# Nanobody design against nucleoside 2-deoxyribosyltransferase

Target, nucleoside 2-deoxyribosyltransferase: MTARIYLAGPEVFLPDARRLGEAKRALCGAHGMVGVFPLDGEIDLGGLSPRAQGRAIYQADVAMMRRCDLIIANLTPFRGPSADVGTTFELGFMTALGKPALAYSNCARNFTDRLSAADPRGAHRRADGQLADGNGLAIEEFDMFDNLMLHGALGEGDLFLHQAAAGEDYTDLTAFETCVKAARRLFP

Starting nanobody, numbered sequentially along the chain: QVQLVESGGGLVQAGGSLRLSCAASGNFSRLNPMGWYRQTPGSQRELVATIWYVNGRFAGNTNYVDSVKGRFTISGDNAKNTVYLQMSSLKPEDTAVYYCNLVKYGKSISDSDEYWGQGTQVTVSS

This is the structural model for those sequences.
Amino acid sequence: MTARIYLAGPEVFLPDARRLGEAKRALCGAHGMVGVFPLDGEIDLGGLSPRAQGRAIYQADVAMMRRCDLIIANLTPFRGPSADVGTTFELGFMTALGKPALAYSNCARNFTDRLSAADPRGAHRRADGQLADGNGLAIEEFDMFDNLMLHGALGEGDLFLHQAAAGEDYTDLTAFETCVKAARRLFP
Amino acid sequence: QVQLVESGGGLVQAGGSLRLSCAASGNFSRLNPMGWYRQTPGSQRELVATIWYVNGRFAGNTNYVDSVKGRFTISGDNAKNTVYLQMSSLKPEDTAVYYCNLVKYGKSISDSDEYWGQGTQVTVSS
Repeated sequence: MTARIYLAGPEVFLPDARRLGEAKRALCGAHGMVGVFPLDGEIDLGGLSPRAQGRAIYQADVAMMRRCDLIIANLTPFRGPSADVGTTFELGFMTALGKPALAYSNCARNFTDRLSAADPRGAHRRADGQLADGNGLAIEEFDMFDNLMLHGALGEGDLFLHQAAAGEDYTDLTAFETCVKAARRLFP
Repeated sequence: QVQLVESGGGLVQAGGSLRLSCAASGNFSRLNPMGWYRQTPGSQRELVATIWYVNGRFAGNTNYVDSVKGRFTISGDNAKNTVYLQMSSLKPEDTAVYYCNLVKYGKSISDSDEYWGQGTQVTVSS
């Protein structure tokens, strides 16, 4: 009956992860939907090795995704110029299940520009015309917000770009609420 | 800029019930988690229950400390901007000053102001 939204993003790694998850769930509830934040599930990790703990968390997150109707992914760059790798996996998982996917980023700058800015030596053209960084690594020029596999997984109008103020990259919920409103229109 | 006024405290026998009210006024934001805390002398304030006030309405998620779960219920009245704590099956260990709290978030949850009421005494006698 009520749509369940899997809330993917790097927020789980932040000091205020629990408070962020509660705020996101509250915004979902205000729009008549149920937010599922990965920290919601209780997993008995007692007596498990670190690797077994990781596997148990993985299985719990997969079970949560299978019980959700859609994903909203926070693709704000995390620990580098690209989105969080766990979040990108979760986006791919949900889209492979045929479930709707919405995403946002609090960094409006596109991928080419982020890769170019990541190397203080800047970007330059190789003799073959390929844009490359200071190590000679190719820089994508597809006019996309991130790696083509992430942008290409999202339908037209399913990605919301916002530029957060410095220091608010993961705590600004403006674009997230835009995603929630879009999700509401998909699940009336 | 936000004011919180608690009421409903008092003396009650163990096993009894009491309803606390917290009337909120002032300039709210989009996201305003509200809650009840309690404090005994010499201790830090302890969270009792929370409820979220979102876009001018009390929204879904509530949380309770384990010691009150099943006995206390937090709720809100949108028309009055008032949060209630319905306390049932009261025990002497529930004796405390109860404080209403509101956090006013900006666009980012890192941007916040915190407000407290004056407190209301709840005393549970055996």

All structures and binding effects here were computed rather than measured, and they may be mistaken.

## CDR3 beside target R19 and T171

Round 1 combined A59→K/Y105→W/D111→E and was predicted to be damaging. In the starting nanobody, Y105 of CDR3 lay against target R19. The other two positions were peripheral: A59 in CDR2 grazed target A26 and A30, and D111 in CDR3 grazed target E168. The variant could not be placed on the target with confidence, so its new contacts were unknown and the loss could not be assigned to any one swap. The starting sequence remained the working design.

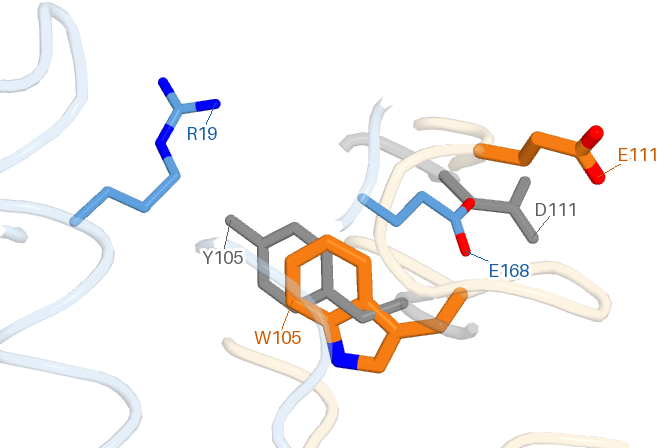
Y105→W and D111→E near target R19 and E168, with the variant laid onto the earlier design's pose; old side chains are gray, new ones orange and target residues blue. Each close-up shows one of several predicted models, with close polar atoms joined by dashes; the text follows the consensus of the predictions, so the two can differ.

Round 2 made the single swap Y105→R, which was predicted to be severely damaging. A tyrosine ring offers a flat face to an arginine side chain, and this could explain how Y105 suited target R19. The swap removed that ring and put a positive charge where it would probably meet another. No reliable pose emerged, however, so repulsion was only a possible cause.

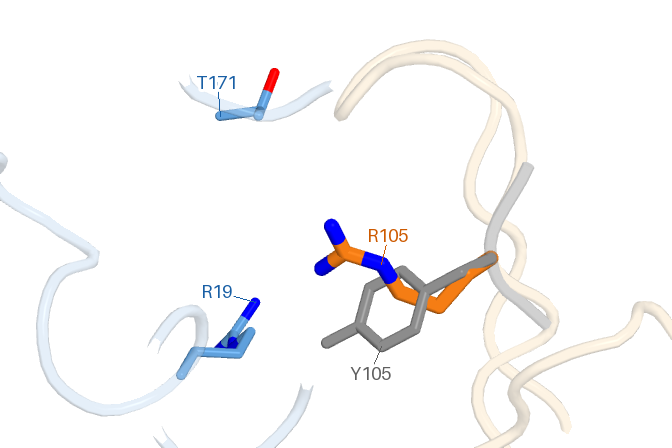
Y105→R with target R19 and T171, the variant laid onto the earlier design's pose.

The opposite charge, Y105→D in round 3, was also predicted to be very damaging. Aspartate can form a salt bridge with arginine, but it is short and has little surface to replace the ring that rested on target R19. The binding position was again uncertain. Since both charges fared badly, the site seemed to need more than a simple charge match.

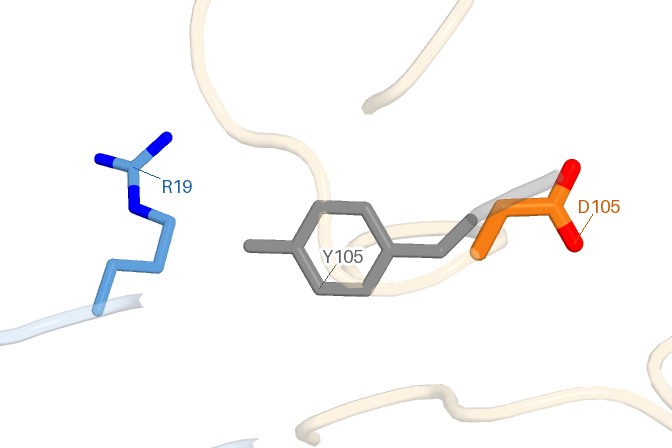
Y105→D with target R19, the variant laid onto the earlier design's pose.

In round 4, S110→Y was predicted to be damaging. This CDR3 serine made only glancing contact with E168 and T171 in a target loop, and the tyrosine variant had no dependable pose. The adjacent binder residues S108 and I109 were both hydrogen-bonded to target T171, so a bulky ring may have disturbed a closely fitted stretch.

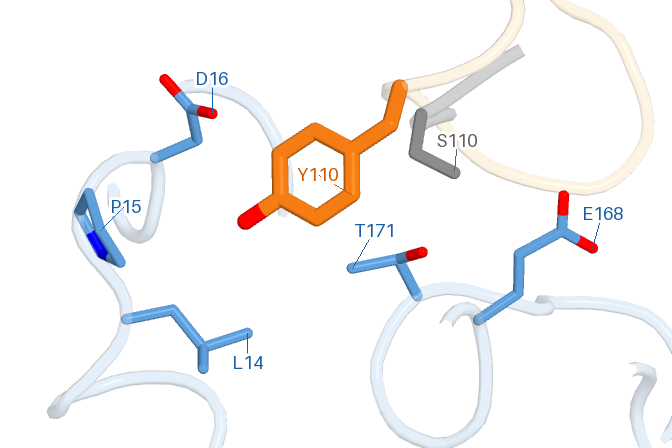
S110→Y with target L14, P15, D16, E168 and T171.

Round 5 tested Y105→W alone, and the prediction was that it would be strongly damaging. Tryptophan kept an aromatic face that could in principle have covered target R19 as tyrosine did, yet the complex could not be modelled with confidence. Its larger ring system and lack of a hydroxyl may both have mattered. This swap could have accounted for the loss in round 1, although the milder outcome of that combination went unexplained.

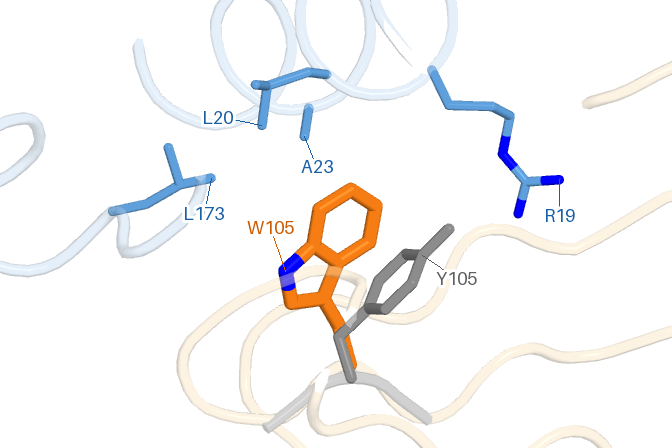
Y105→W with target R19, L20, A23 and L173.

Y105→L, in round 6, was predicted to be damaging, though less so than the other single swaps at this position. Leucine might have preserved some nonpolar contact with the stem of target R19, but there was no trustworthy pose in which to check. Together, these variants suggested that the site favored tyrosine's particular size, shape and hydroxyl. The working design was still the starting sequence.

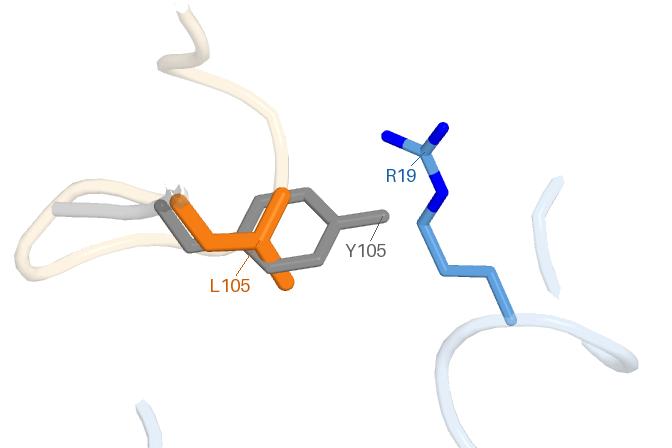
Y105→L with target R19.

## CDR1 and CDR2 along the target helices

Round 7 paired R30→N/N55→Y and was predicted to be advantageous. Binder R30, in CDR1, had packed against target E177 and formed a salt bridge with it, whereas the asparagine made no lasting contact. In CDR2, N55 had been hydrogen-bonded to the same glutamate. Y55 kept a hydrogen bond to E177 and also rested on L27, A30 and H31 of a target helix.

Tyrosine can cover nonpolar surface while still donating a hydrogen bond, which made it the likelier source of the gain, although it was not tested alone. Contacts also appeared in CDR3, where S108 packed against target D172 and S110 formed hydrogen bonds to target E168 and T171. Both swaps entered the working design.

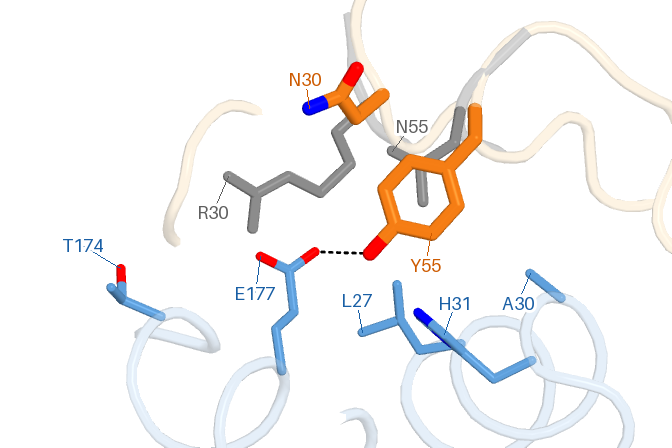
N55→Y and R30→N with target L27, A30, H31, T174 and E177.

For round 8, P33→L/A59→M/D113→Y, the predicted effect was strongly advantageous. P33 in CDR1 had only brushed target R19, and leucine packed against it. A59 in CDR2 had just reached target A26, and the longer methionine settled on target G29 and A30. Glycine and alanine leave a shallow surface on a helix, which a flexible nonpolar side chain is well suited to cover. Position 113 in CDR3 had no consistent target contact as either aspartate or tyrosine.

Some packing was lost, between binder Y55 and target H31 and between binder Y105 and target R19. The new nonpolar contacts offered a plausible reason for the net gain, but the share of each swap was unknown. All three were carried forward.

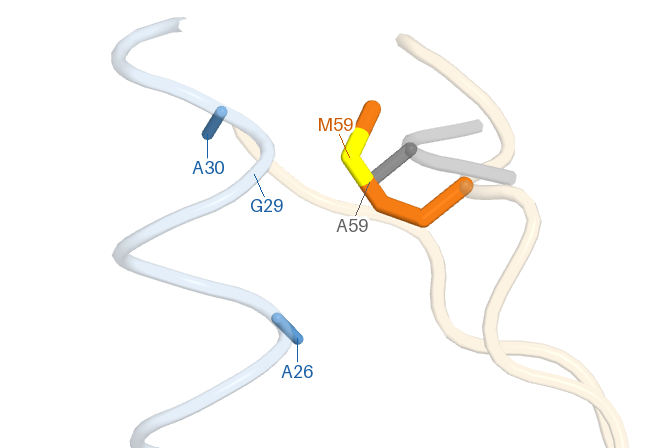
A59→M with target A26, G29 and A30.

Round 9 introduced Y55→V/Y105→I, a pair predicted to be highly damaging. In the working design, Y55 packed against target E177 and was hydrogen-bonded to it, while Y105 now had a hydrogen bond to target R19. Valine and isoleucine are shorter than tyrosine, and neither side chain can form such bonds. The variant had no reliable placement. Losing these polar links was a reasonable explanation, but the effects of the two swaps could not be separated.

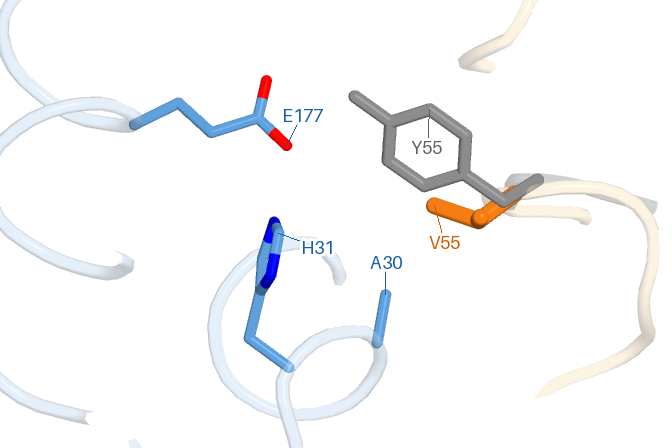
Y55→V with target A30, H31 and E177, the variant laid onto the earlier design's pose.

A very damaging effect was predicted for L31→N in round 10. Binder L31, in CDR1, had packed against target L27, whereas asparagine only skimmed target A23, L27 and L173. That patch is nonpolar and offers an amide little in return for giving up water, which probably explained the loss. Binder Y105 regained its packing against target R19, but this did not compensate, and the working design kept the leucine.

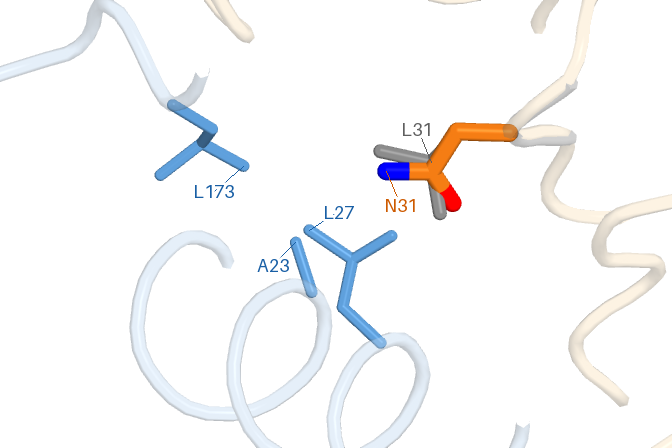
L31→N with target A23, L27 and L173.

## Contacts from target E168 to E177

Round 11 changed two CDR3 serines, S108→N/S110→Y, and was predicted to be severely damaging. S108 had packed against target E168 and D172 and formed hydrogen bonds to both the backbone and the side chain of target T171. N108 still lay against this loop, but its hydrogen bonding moved to E168. S110 had been hydrogen-bonded to target E168 and T171, whereas Y110 only packed against target D16 and T171.

Both positions thus lost their hydrogen bonds to T171, which suggested that small hydroxyl side chains fitted this loop better than larger ones. S110→Y had already been unfavorable in round 4, so the effect of N108 itself remained uncertain. Neither swap was kept.

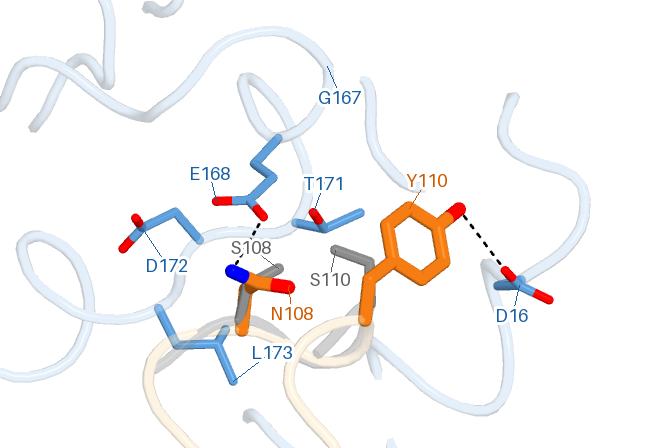
S108→N and S110→Y with target D16, G167, E168, T171, D172 and L173.

N30→R, which restored the original CDR1 residue in round 12, was predicted to be advantageous. The asparagine had made no persistent contact, and the longer, positively charged arginine re-formed the salt bridge with target E177. As a single swap, this gave direct support for a basic side chain facing that glutamate. It also suggested that the gain in round 7 had come from Y55, despite the loss of the arginine. R30 joined the working design.

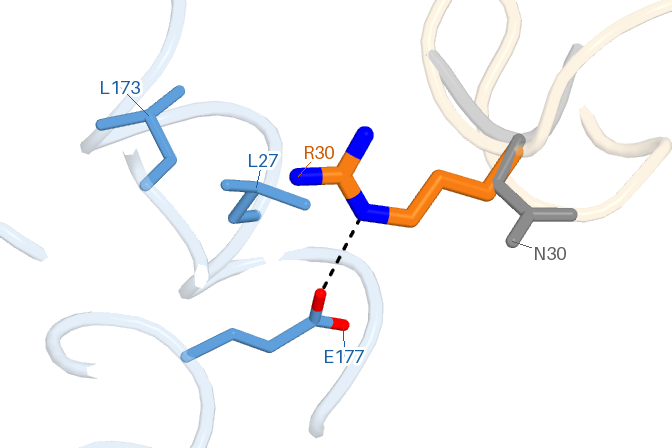
N30→R with target L27, L173 and E177.

Round 13 made I109→S, and it was predicted to be strongly damaging. This CDR3 isoleucine had packed against target R19, L20 and T171, spanning the helix and the loop, and its backbone was hydrogen-bonded to the backbone of T171. Serine made only faint contact with L20 and T171, and the backbone bond disappeared. Binder V54 also lost its packing against target A26, as did binder S108 against target E168. These wider changes suggested that the isoleucine's nonpolar bulk helped to seat the whole nanobody.

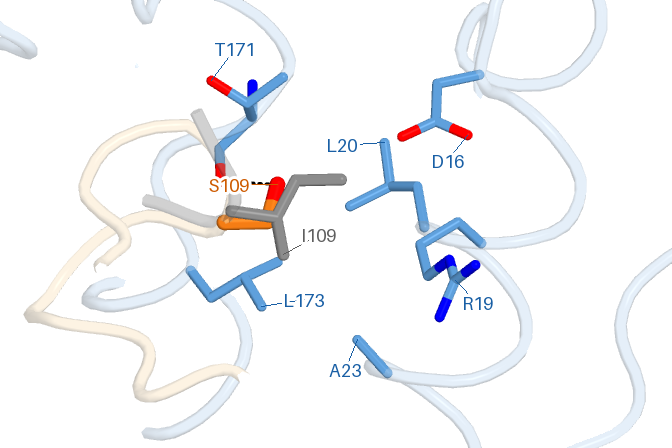
I109→S with target D16, R19, L20, A23, T171 and L173.

In round 14, the charge reversal K107→D was predicted to be tolerated, with essentially no change. Lysine and aspartate at this CDR3 position made the same backbone-to-backbone hydrogen bond with target L173. Because that contact used the main chain, the side chain's charge probably mattered little. With no gain to carry forward, the working design retained K107.

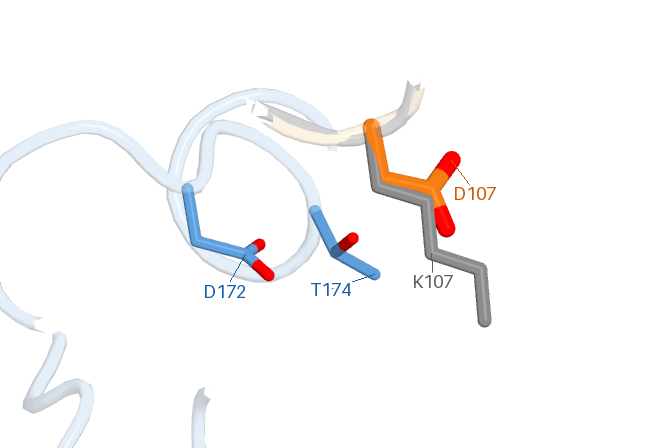
K107→D with target D172 and T174.

Round 15 combined V54→I/S110→W and was predicted to be damaging. In CDR2, V54 had rested on target A26 and A30, and isoleucine kept these contacts while extending to target L27. In CDR3, tryptophan packed against target T171 but gave up the serine's hydrogen bond to it. Binder S108 also lost its bond to the T171 backbone. The large ring was the more likely cause, in keeping with the tyrosine variants at position 110, but I54 was never assessed alone. Both swaps were dropped.

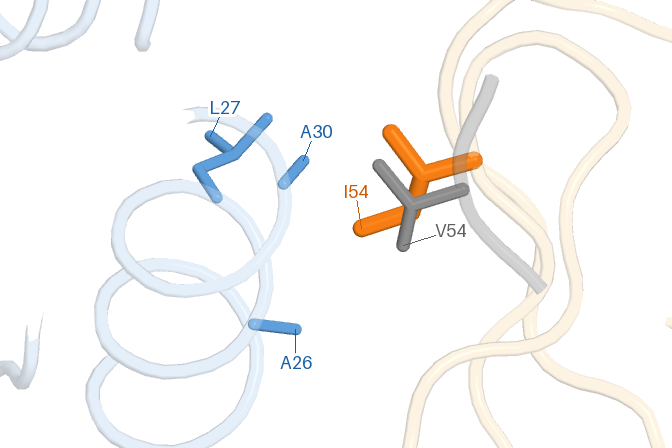
V54→I with target A26, L27 and A30.

## The complete interface

The best design was the one from round 12, which differed from the start by P33→L/N55→Y/A59→M/D113→Y. It was predicted to be a large improvement on the starting nanobody, and its interface was modelled with confidence.

Final nanobody: QVQLVESGGGLVQAGGSLRLSCAASGNFSRLNLMGWYRQTPGSQRELVATIWYVYGRFMGNTNYVDSVKGRFTISGDNAKNTVYLQMSSLKPEDTAVYYCNLVKYGKSISDSYEYWGQGTQVTVSS

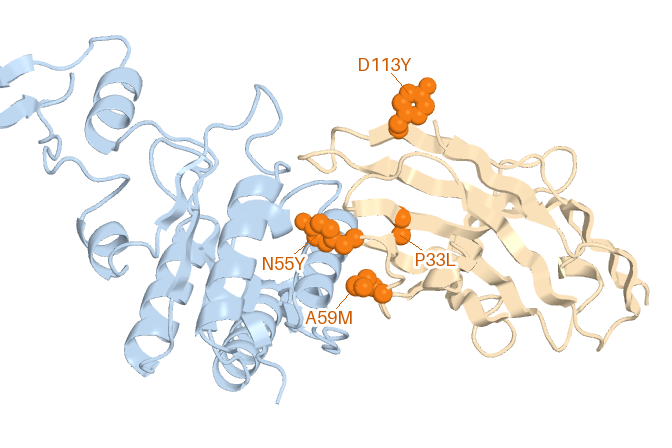
The whole final complex, with the target in pale blue, the binder in pale orange and the side chains that differ from the start as orange spheres.

The predictions favored nonpolar cover along the target helix from R19 to A30. Binder L31 on target L27 and binder I109 on target R19, L20 and T171 had the clearest support, since a polar replacement at either position was very costly. Binder W52, V54, N61 and the jointly introduced L33 and M59 completed this cover. W52 also formed a hydrogen bond to target E22, and binder R57 formed one to the backbone of target A30, though neither binder residue was varied.

At the charged target residues, the predictions favored long side chains with polar tips: arginine at binder position 30 and tyrosine at 55 for E177, and tyrosine at 105 for R19. Against the loop around target T171, they favored small hydroxyl side chains at binder positions 108 and 110, together with backbone pairing from positions 107 and 109. Position 107 accepted either charge. The changes to avoid, by these predictions, were replacing binder Y105, putting small polar residues at 31 or 109, and placing a bulky aromatic ring at 110.